Editing a minibinder against a BolA family transcriptional regulator

The target is a BolA family transcriptional regulator from unclassified Candidatus Omnitrophota.

Target sequence: MEPQEIERLVQETIRDAEVRVSDLTGTGDHFEIVVVSDSFRGKTLIEQHQLVQASVKSALDDGRIHAIQIRTATKEDKAKRQSADDGLRIVGE

Starting binder: NLKKRIRRRYEKFIEELYNYIVKNPGSFSSKARKFSKRERKELADIAIDNALEFFENNPEALAGEEPEHIMFDIIQKVIIAAAQ

Predicted starting complex, target first:
């Protein structure tokens, strides 16, 4: 399955999603899916993953995708991480 | 010990993950649907223990911003590897 097709499926369900798809094995059936969306605001981490899983469920059910690894963030969380990454520090030492 | 302290601190999140793995293994990998309920419970215990062991070996990660995301990432990897 092509990464662009996965991005489209995610965006059909999660309209404002910023999506990055990576083929983990080079075989076109194991993907990492990174999704950034304001739709995740107020949801638990598990609920956020469930939304992404639901968006690609048809491809899991028909065998176009065998495995997915999901990462989620809000657009607010992404902006916070970019500011923290500028510092590159070990926190809590 | 540190594993027990982490389990207590993240008790609700760990319980939610455990139940999610047992109910929905096919959400991570289509091949994980083959597991029995006993196997799903065993897999959930293994995956959670692997996540806690990571923090035992890398305690600075607990001071980071998102320990729950790190736990879930490890758990997804363990489930996918087990289903192959």
């Amino acid at each position: 399955m092509e990464p662009q097709e996965i991005e489209r499926l995610v965006q059909e369900t999660i309209r404002d999603a910023e999506v990055r798809v990576s083929d983990l094995t080079g075989t076109g059936d194991h993907f990492e899916i990174v999704v950034v969306s304001d739709s995740f605001r107020g949801k638990t981490l598990i609920e956020q993953h469930q939304l992404v899983q639901a968006s690609v469920k048809s491809a899991l059910d028909d065998g176009r995708i065998h495995a997915i690894q999901i990462r989620t963030a809000t657009k607010e969380d992404k902006a916070k991480r970019q500011s923290a990454d500028d510092g590159l520090r070990i926190v809590g030492e | 010990n540190l594993k027990k302290r982490i389990r207590r601190r993240y008790e609700k999140f760990i319980e939610e993950l455990y139940n999610y793995i047992v109910k929905n293994p096919g959400s991570f990998s289509s091949k994980a649907r083959k597991f029995s309920k006993r196997e799903r419970k065993e897999l959930a215990d293994i995956a959670i223990d692997n996540a806690l062991e990571f923090f035992e070996n890398n305690p600075e990660a607990l001071a980071g911003e998102e320990p729950e995301h790190i736990m879930f990432d490890i758990i997804q990897k363990v489930i996918i590897a087990a289903a192959q």

All structures and changes in binding described here are computed predictions, not measurements.

Q: Suppose the starting binder, the first baseline, carries F28N/E60I. Is it predicted to bind more poorly?

A: Yes, far more poorly. In the baseline, binder loop residue F28 forms a backbone-to-backbone hydrogen bond with target I68, while binder E60 makes no lasting contact. The variant cannot be placed reliably on the target, so the cause is uncertain.

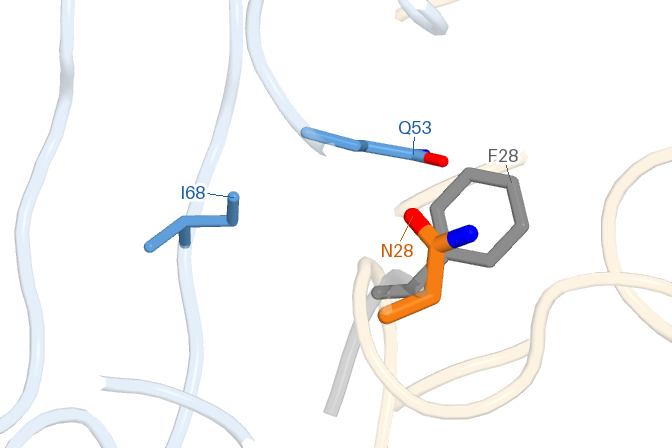
F28N beside target Q53 and I68, with the old side chain gray, the new one orange and target residues blue. Only one of the repeated predictions is pictured each time, with dashes for its possible hydrogen bonds; the discussion ignores those that don't recur across predictions.

Q: I need a binder predicted to be at least as good as the baseline. Does F72H/Q76I qualify?

A: No, it falls far short, and no reliable complex emerges. In the baseline's helix 5, F72 rests against target L45, I46 and H49, and Q76 hydrogen-bonds to the backbone of target I70. Histidine is more polar than phenylalanine and isoleucine's side chain cannot hydrogen-bond, so either edit could be responsible.

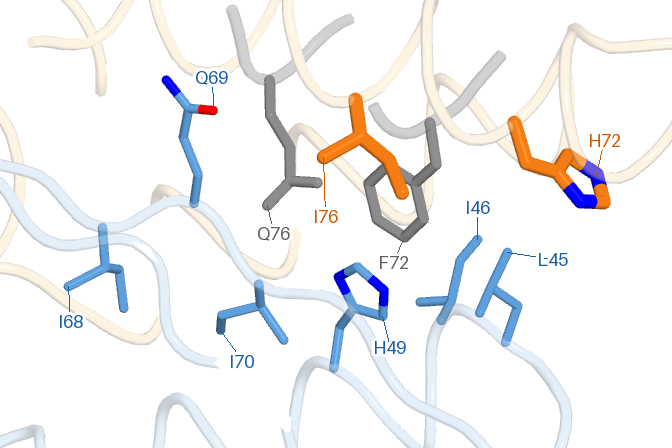
F72H/Q76I laid onto the earlier pose, near target L45, I46, H49, Q69 and I70.

Q: Give a verdict on S27A/S30R: tighter, looser or the same predicted binding?

A: Much tighter, and this becomes the baseline. R30, in binder helix 2, keeps serine's backbone bond to target H66. It also lies against target L60, G63 and H66 and hydrogen-bonds to the backbone of L60 and D61, as suits a long side chain tipped with donors. Binder A27 still touches target Q53 but loses a backbone bond to it. Arginine's reach plausibly explains the gain, though this trial does not separate the edits.

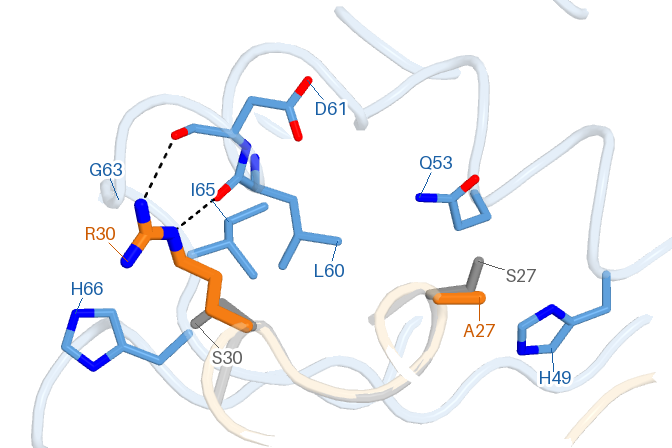
S27A/S30R with target Q53, L60, D61, G63 and H66.

Q: What consequence does A63V/F72H have for predicted binding?

A: It becomes much weaker. Binder position 63 has no persistent contact either way. H72 still touches target L45 and H49 and even adds a hydrogen bond to H49, which may not repay putting a polar ring against a largely hydrophobic patch.

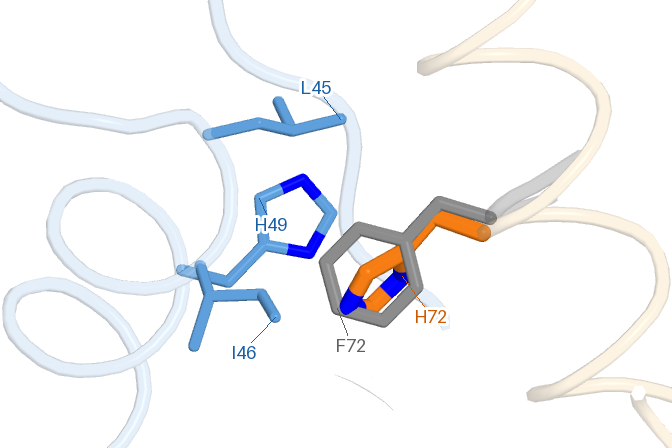
F72H beside target L45, I46 and H49.

Q: After E60K/I80T, how well is the binder expected to bind?

A: Less well. In binder helix 5, I80 sits against target A67 and Q69, whereas T80 trades that packing for a hydrogen bond to Q69. Binder position 60 stays out of the interface, so lost nonpolar contact is the likelier cause.

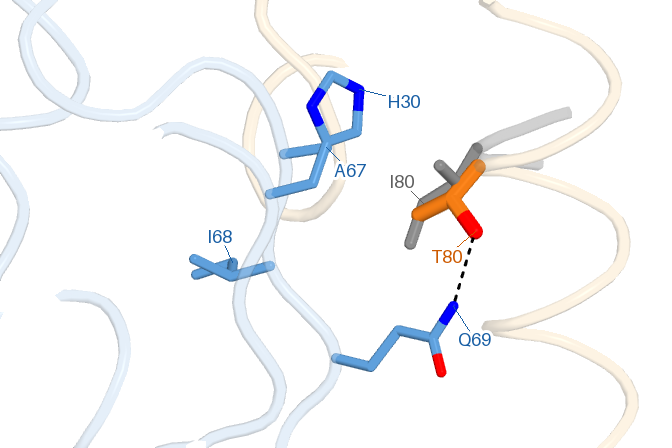
I80T near target H30, A67 and Q69.

Q: Does P59H/H69L hurt predicted binding?

A: No, it is essentially unchanged, and the baseline stays. Binder L69 leans on target L45 as histidine does, and binder position 59 has no stable contact in either form.

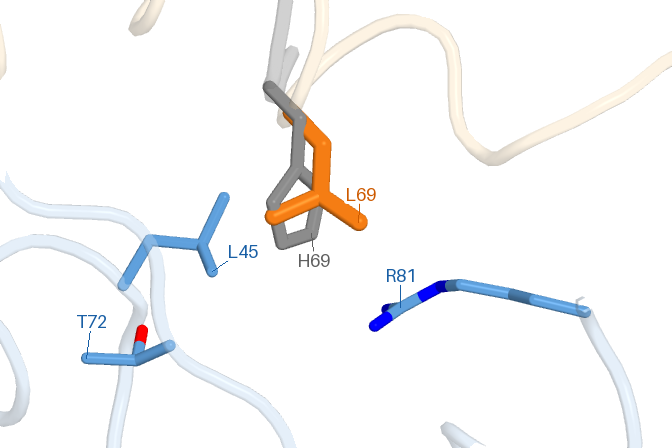
H69L with target L45, T72 and R81.

Q: Suppose A27L/R30F is present. Is the binder predicted to be poorer?

A: Yes, much poorer. F30 loses all of arginine's contacts, the binder shifts, and its R33 loses a salt bridge to target D61. Binder L27 gains packing and a backbone bond with target I68, apparently too little to compensate. Phenylalanine's lack of side-chain donors may be the problem.

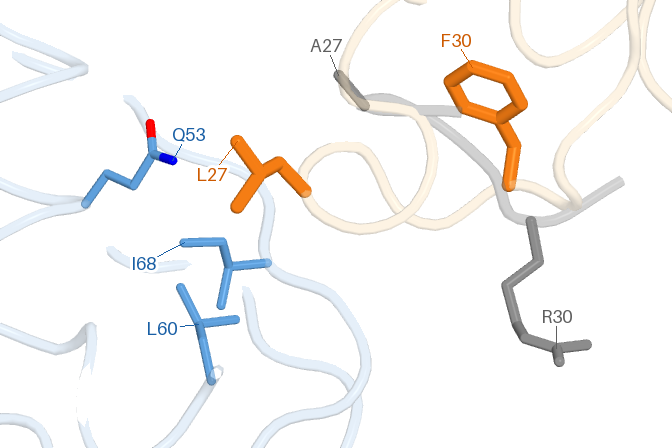
A27L/R30F near target Q53, L60 and I68, with the old binder laid onto the new pose.

Q: Does R30A/F72W at least match the baseline's predicted binding?

A: No, it falls short. Binder A30 keeps only the backbone bond to target H66, being too short to reach L60 and D61. The bulkier W72 touches target H49 but loses L45. Either loss could matter.

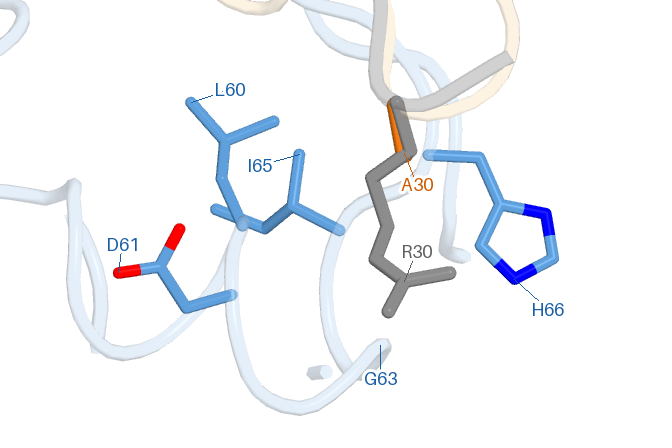
R30A with target L60, D61, G63 and H66.

Q: What is the predicted verdict on H69N/F72M: tighter, looser or the same?

A: Tighter, and both edits join the baseline. Binder M72 contacts target I46 as well as the L45 and H49 that phenylalanine reaches, while N69 only grazes L45, unlike histidine. Flexible, nonpolar methionine may fit this target helix better than a rigid ring, though neither edit is tested alone.

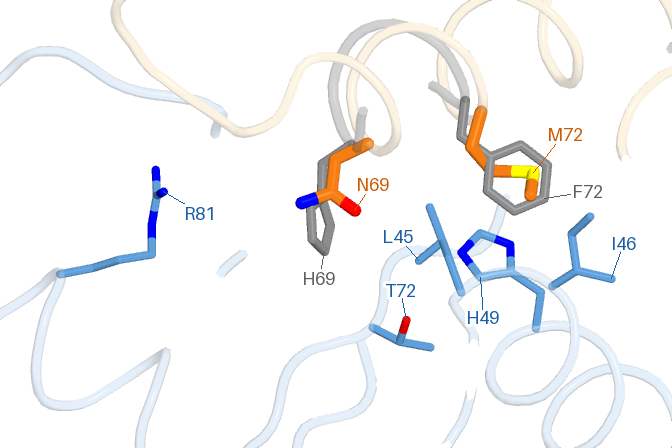
H69N/F72M near target L45, I46 and H49.

Q: What does F28Y/E56V do to modelled binding?

A: It weakens it. Binder Y28 keeps the backbone bond to target I68, adds a hydrogen bond to H49 and touches I70, while binder position 56 remains out of contact. Binder D73 loses its hydrogen bond to target Q69, but the contacts do not clearly explain the decline.

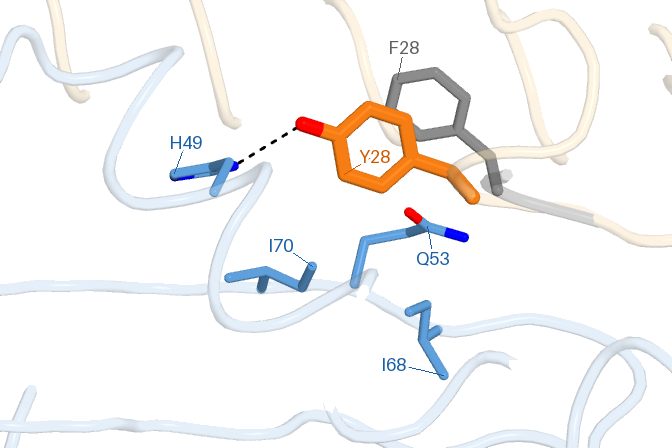
F28Y beside target H49, Q53, I68 and I70.

Q: After F28Y/D45E, how well is the binder expected to bind?

A: Less well than the baseline. Y28 makes the same new contacts, and binder position 45 has no lasting ones. Binder A27 and M72 lose their packing against target Q53 and I46, respectively. Accommodating the added hydroxyl may disturb nearby contacts.

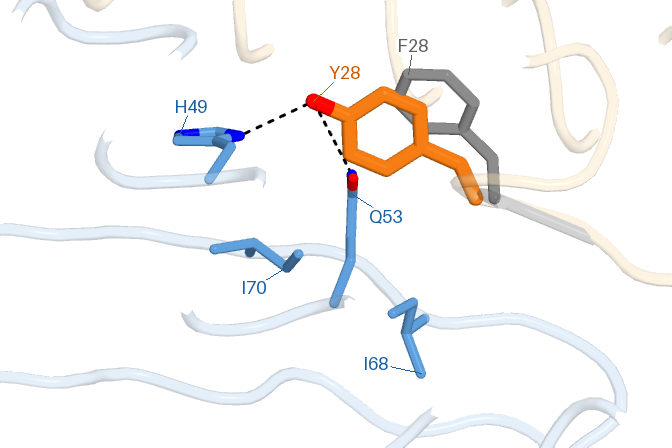
F28Y in this variant, with target H49, Q53, I68 and I70.

Q: Does S29Y/Q76E hurt computed binding?

A: Yes, severely. Binder Y29 rests on target A67, which serine only brushes. E76 still touches target Q69 but loses both packing and the hydrogen bond with I70. Unlike glutamine, charged glutamate cannot donate to a backbone carbonyl, a plausible cause, although Y29 may contribute.

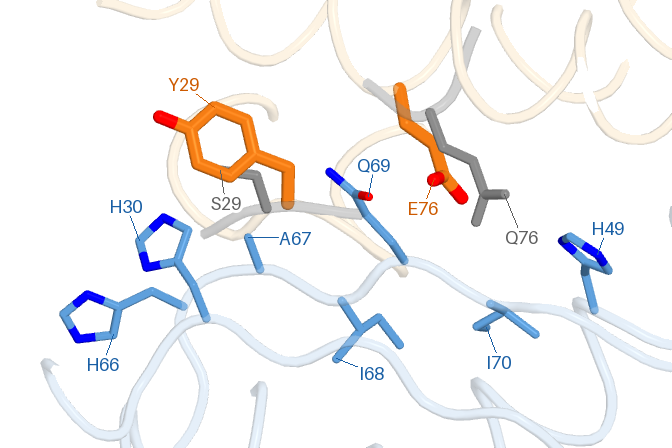
S29Y/Q76E near target H66, A67, Q69 and I70.

Q: Suppose the binder has Y20S/F28Y. Is its predicted binding poorer?

A: No, it is about as good, and the baseline stays. In binder helix 1, Y20 lies against target I46 and Q50 and hydrogen-bonds to Q53, while S20 hardly reaches the target. New contacts from binder E16 to target T44 and I46 may compensate. Y28 here makes only the backbone bond to target I68, so its effect seems to depend on its neighbours.

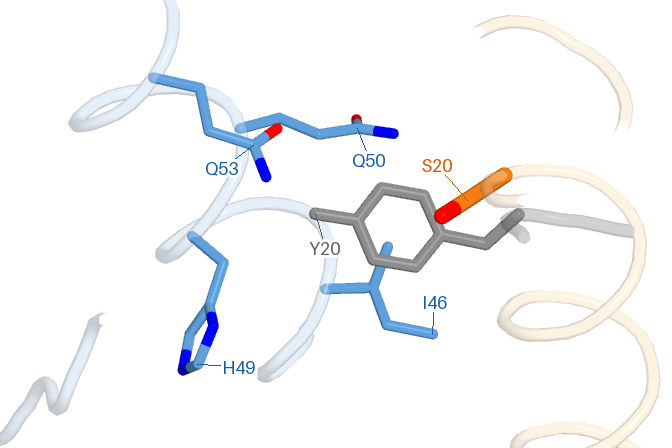
Y20S with target I46, H49, Q50 and Q53.

Q: I need predicted binding no worse than the baseline's. Does K23S/R30S clear that bar?

A: No, it falls below it. Binder S30 hydrogen-bonds to the backbone of target H66 but gives up arginine's hold on L60, D61 and G63. Binder position 23 has no regular contact, which points to the loss of arginine.

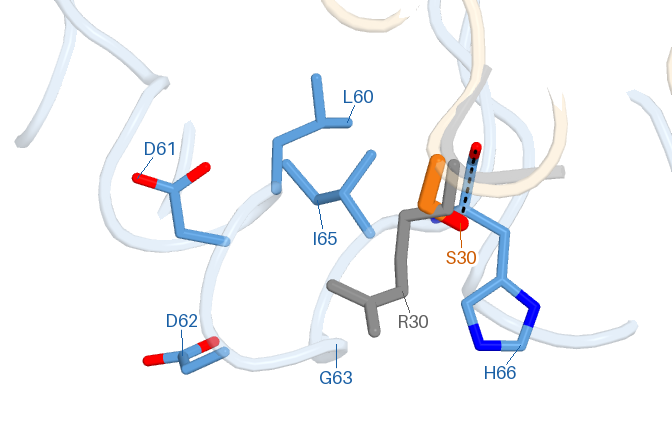
R30S beside target L60, D61, G63 and H66.

Q: Give a verdict on Y20S/K77R: is modelled binding tighter, looser or the same?

A: About the same, so neither edit is kept. S20 again sheds tyrosine's contacts as binder E16 engages target T44 and I46. Binder K77 touches target Q69 and lies near the like-charged R71, whereas R77 only skims Q69. Neither original side chain appears essential.

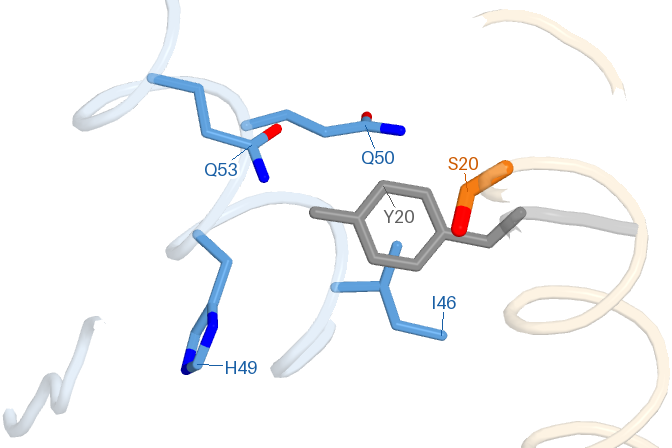
Y20S in this variant, near target I46, Q50 and Q53.

Q: What consequence does E65K/I80V have for predicted binding?

A: Essentially none, and the baseline stands. Binder V80 preserves isoleucine's contact with target A67, suggesting that a smaller nonpolar side chain suffices. Binder loop position 65 goes from no stable contact to a glancing one with target A84.

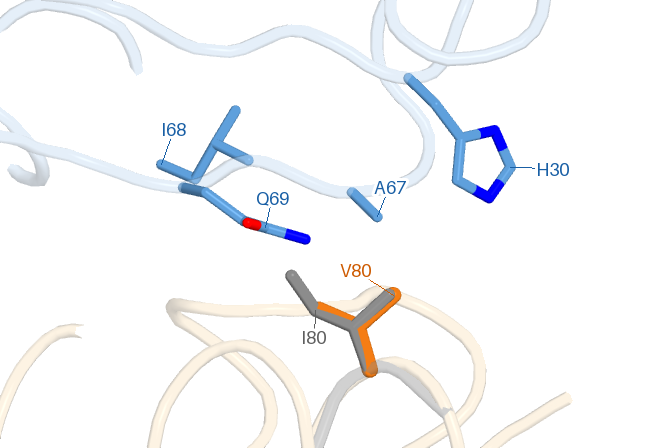
I80V with target H30, A67 and Q69.

The best design overall carries S27A/S30R/H69N/F72M. It is predicted to bind far better than the start, with a confidently modelled interface.

Final binder: NLKKRIRRRYEKFIEELYNYIVKNPGAFSRKARKFSKRERKELADIAIDNALEFFENNPEALAGEEPENIMMDIIQKVIIAAAQ

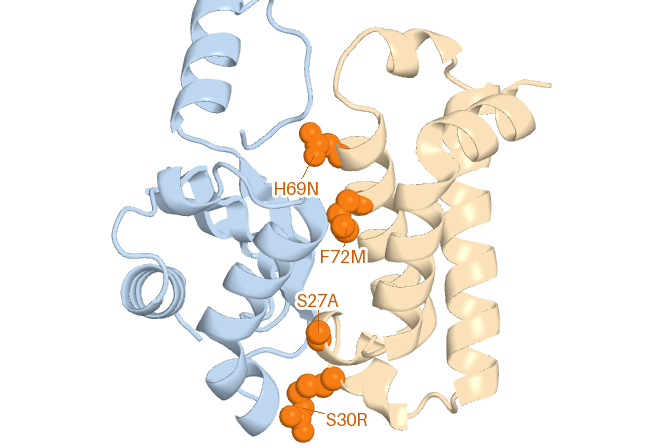
The final complex, with the target pale blue, the binder pale orange and the side chains of S27A/S30R/H69N/F72M as orange spheres.

The predictions favor a long hydrogen-bond donor, arginine, at binder position 30, reaching the backbone of target L60 and D61 while binder R33 pairs with D61. At binder position 72, they favor a flexible nonpolar side chain, methionine, against target L45, I46 and H49. Along the target's strand, they favor F28 bonding through its backbone to target I68, glutamine at 76 bonding to target I70, and isoleucine or valine at 80 against target A67. Binder positions 20, 69 and 77 appear more tolerant.

The edits to avoid, all inferred from paired changes, are phenylalanine, alanine or serine at binder position 30, histidine or tryptophan at 72, isoleucine or glutamate at 76, threonine at 80, and asparagine at 28. Tyrosine at 28 is also disfavored while Y20 is present. An added hydrogen bond alone is a poor guide, since variants in which H72, T80 or Y28 gains one are all predicted to bind more weakly.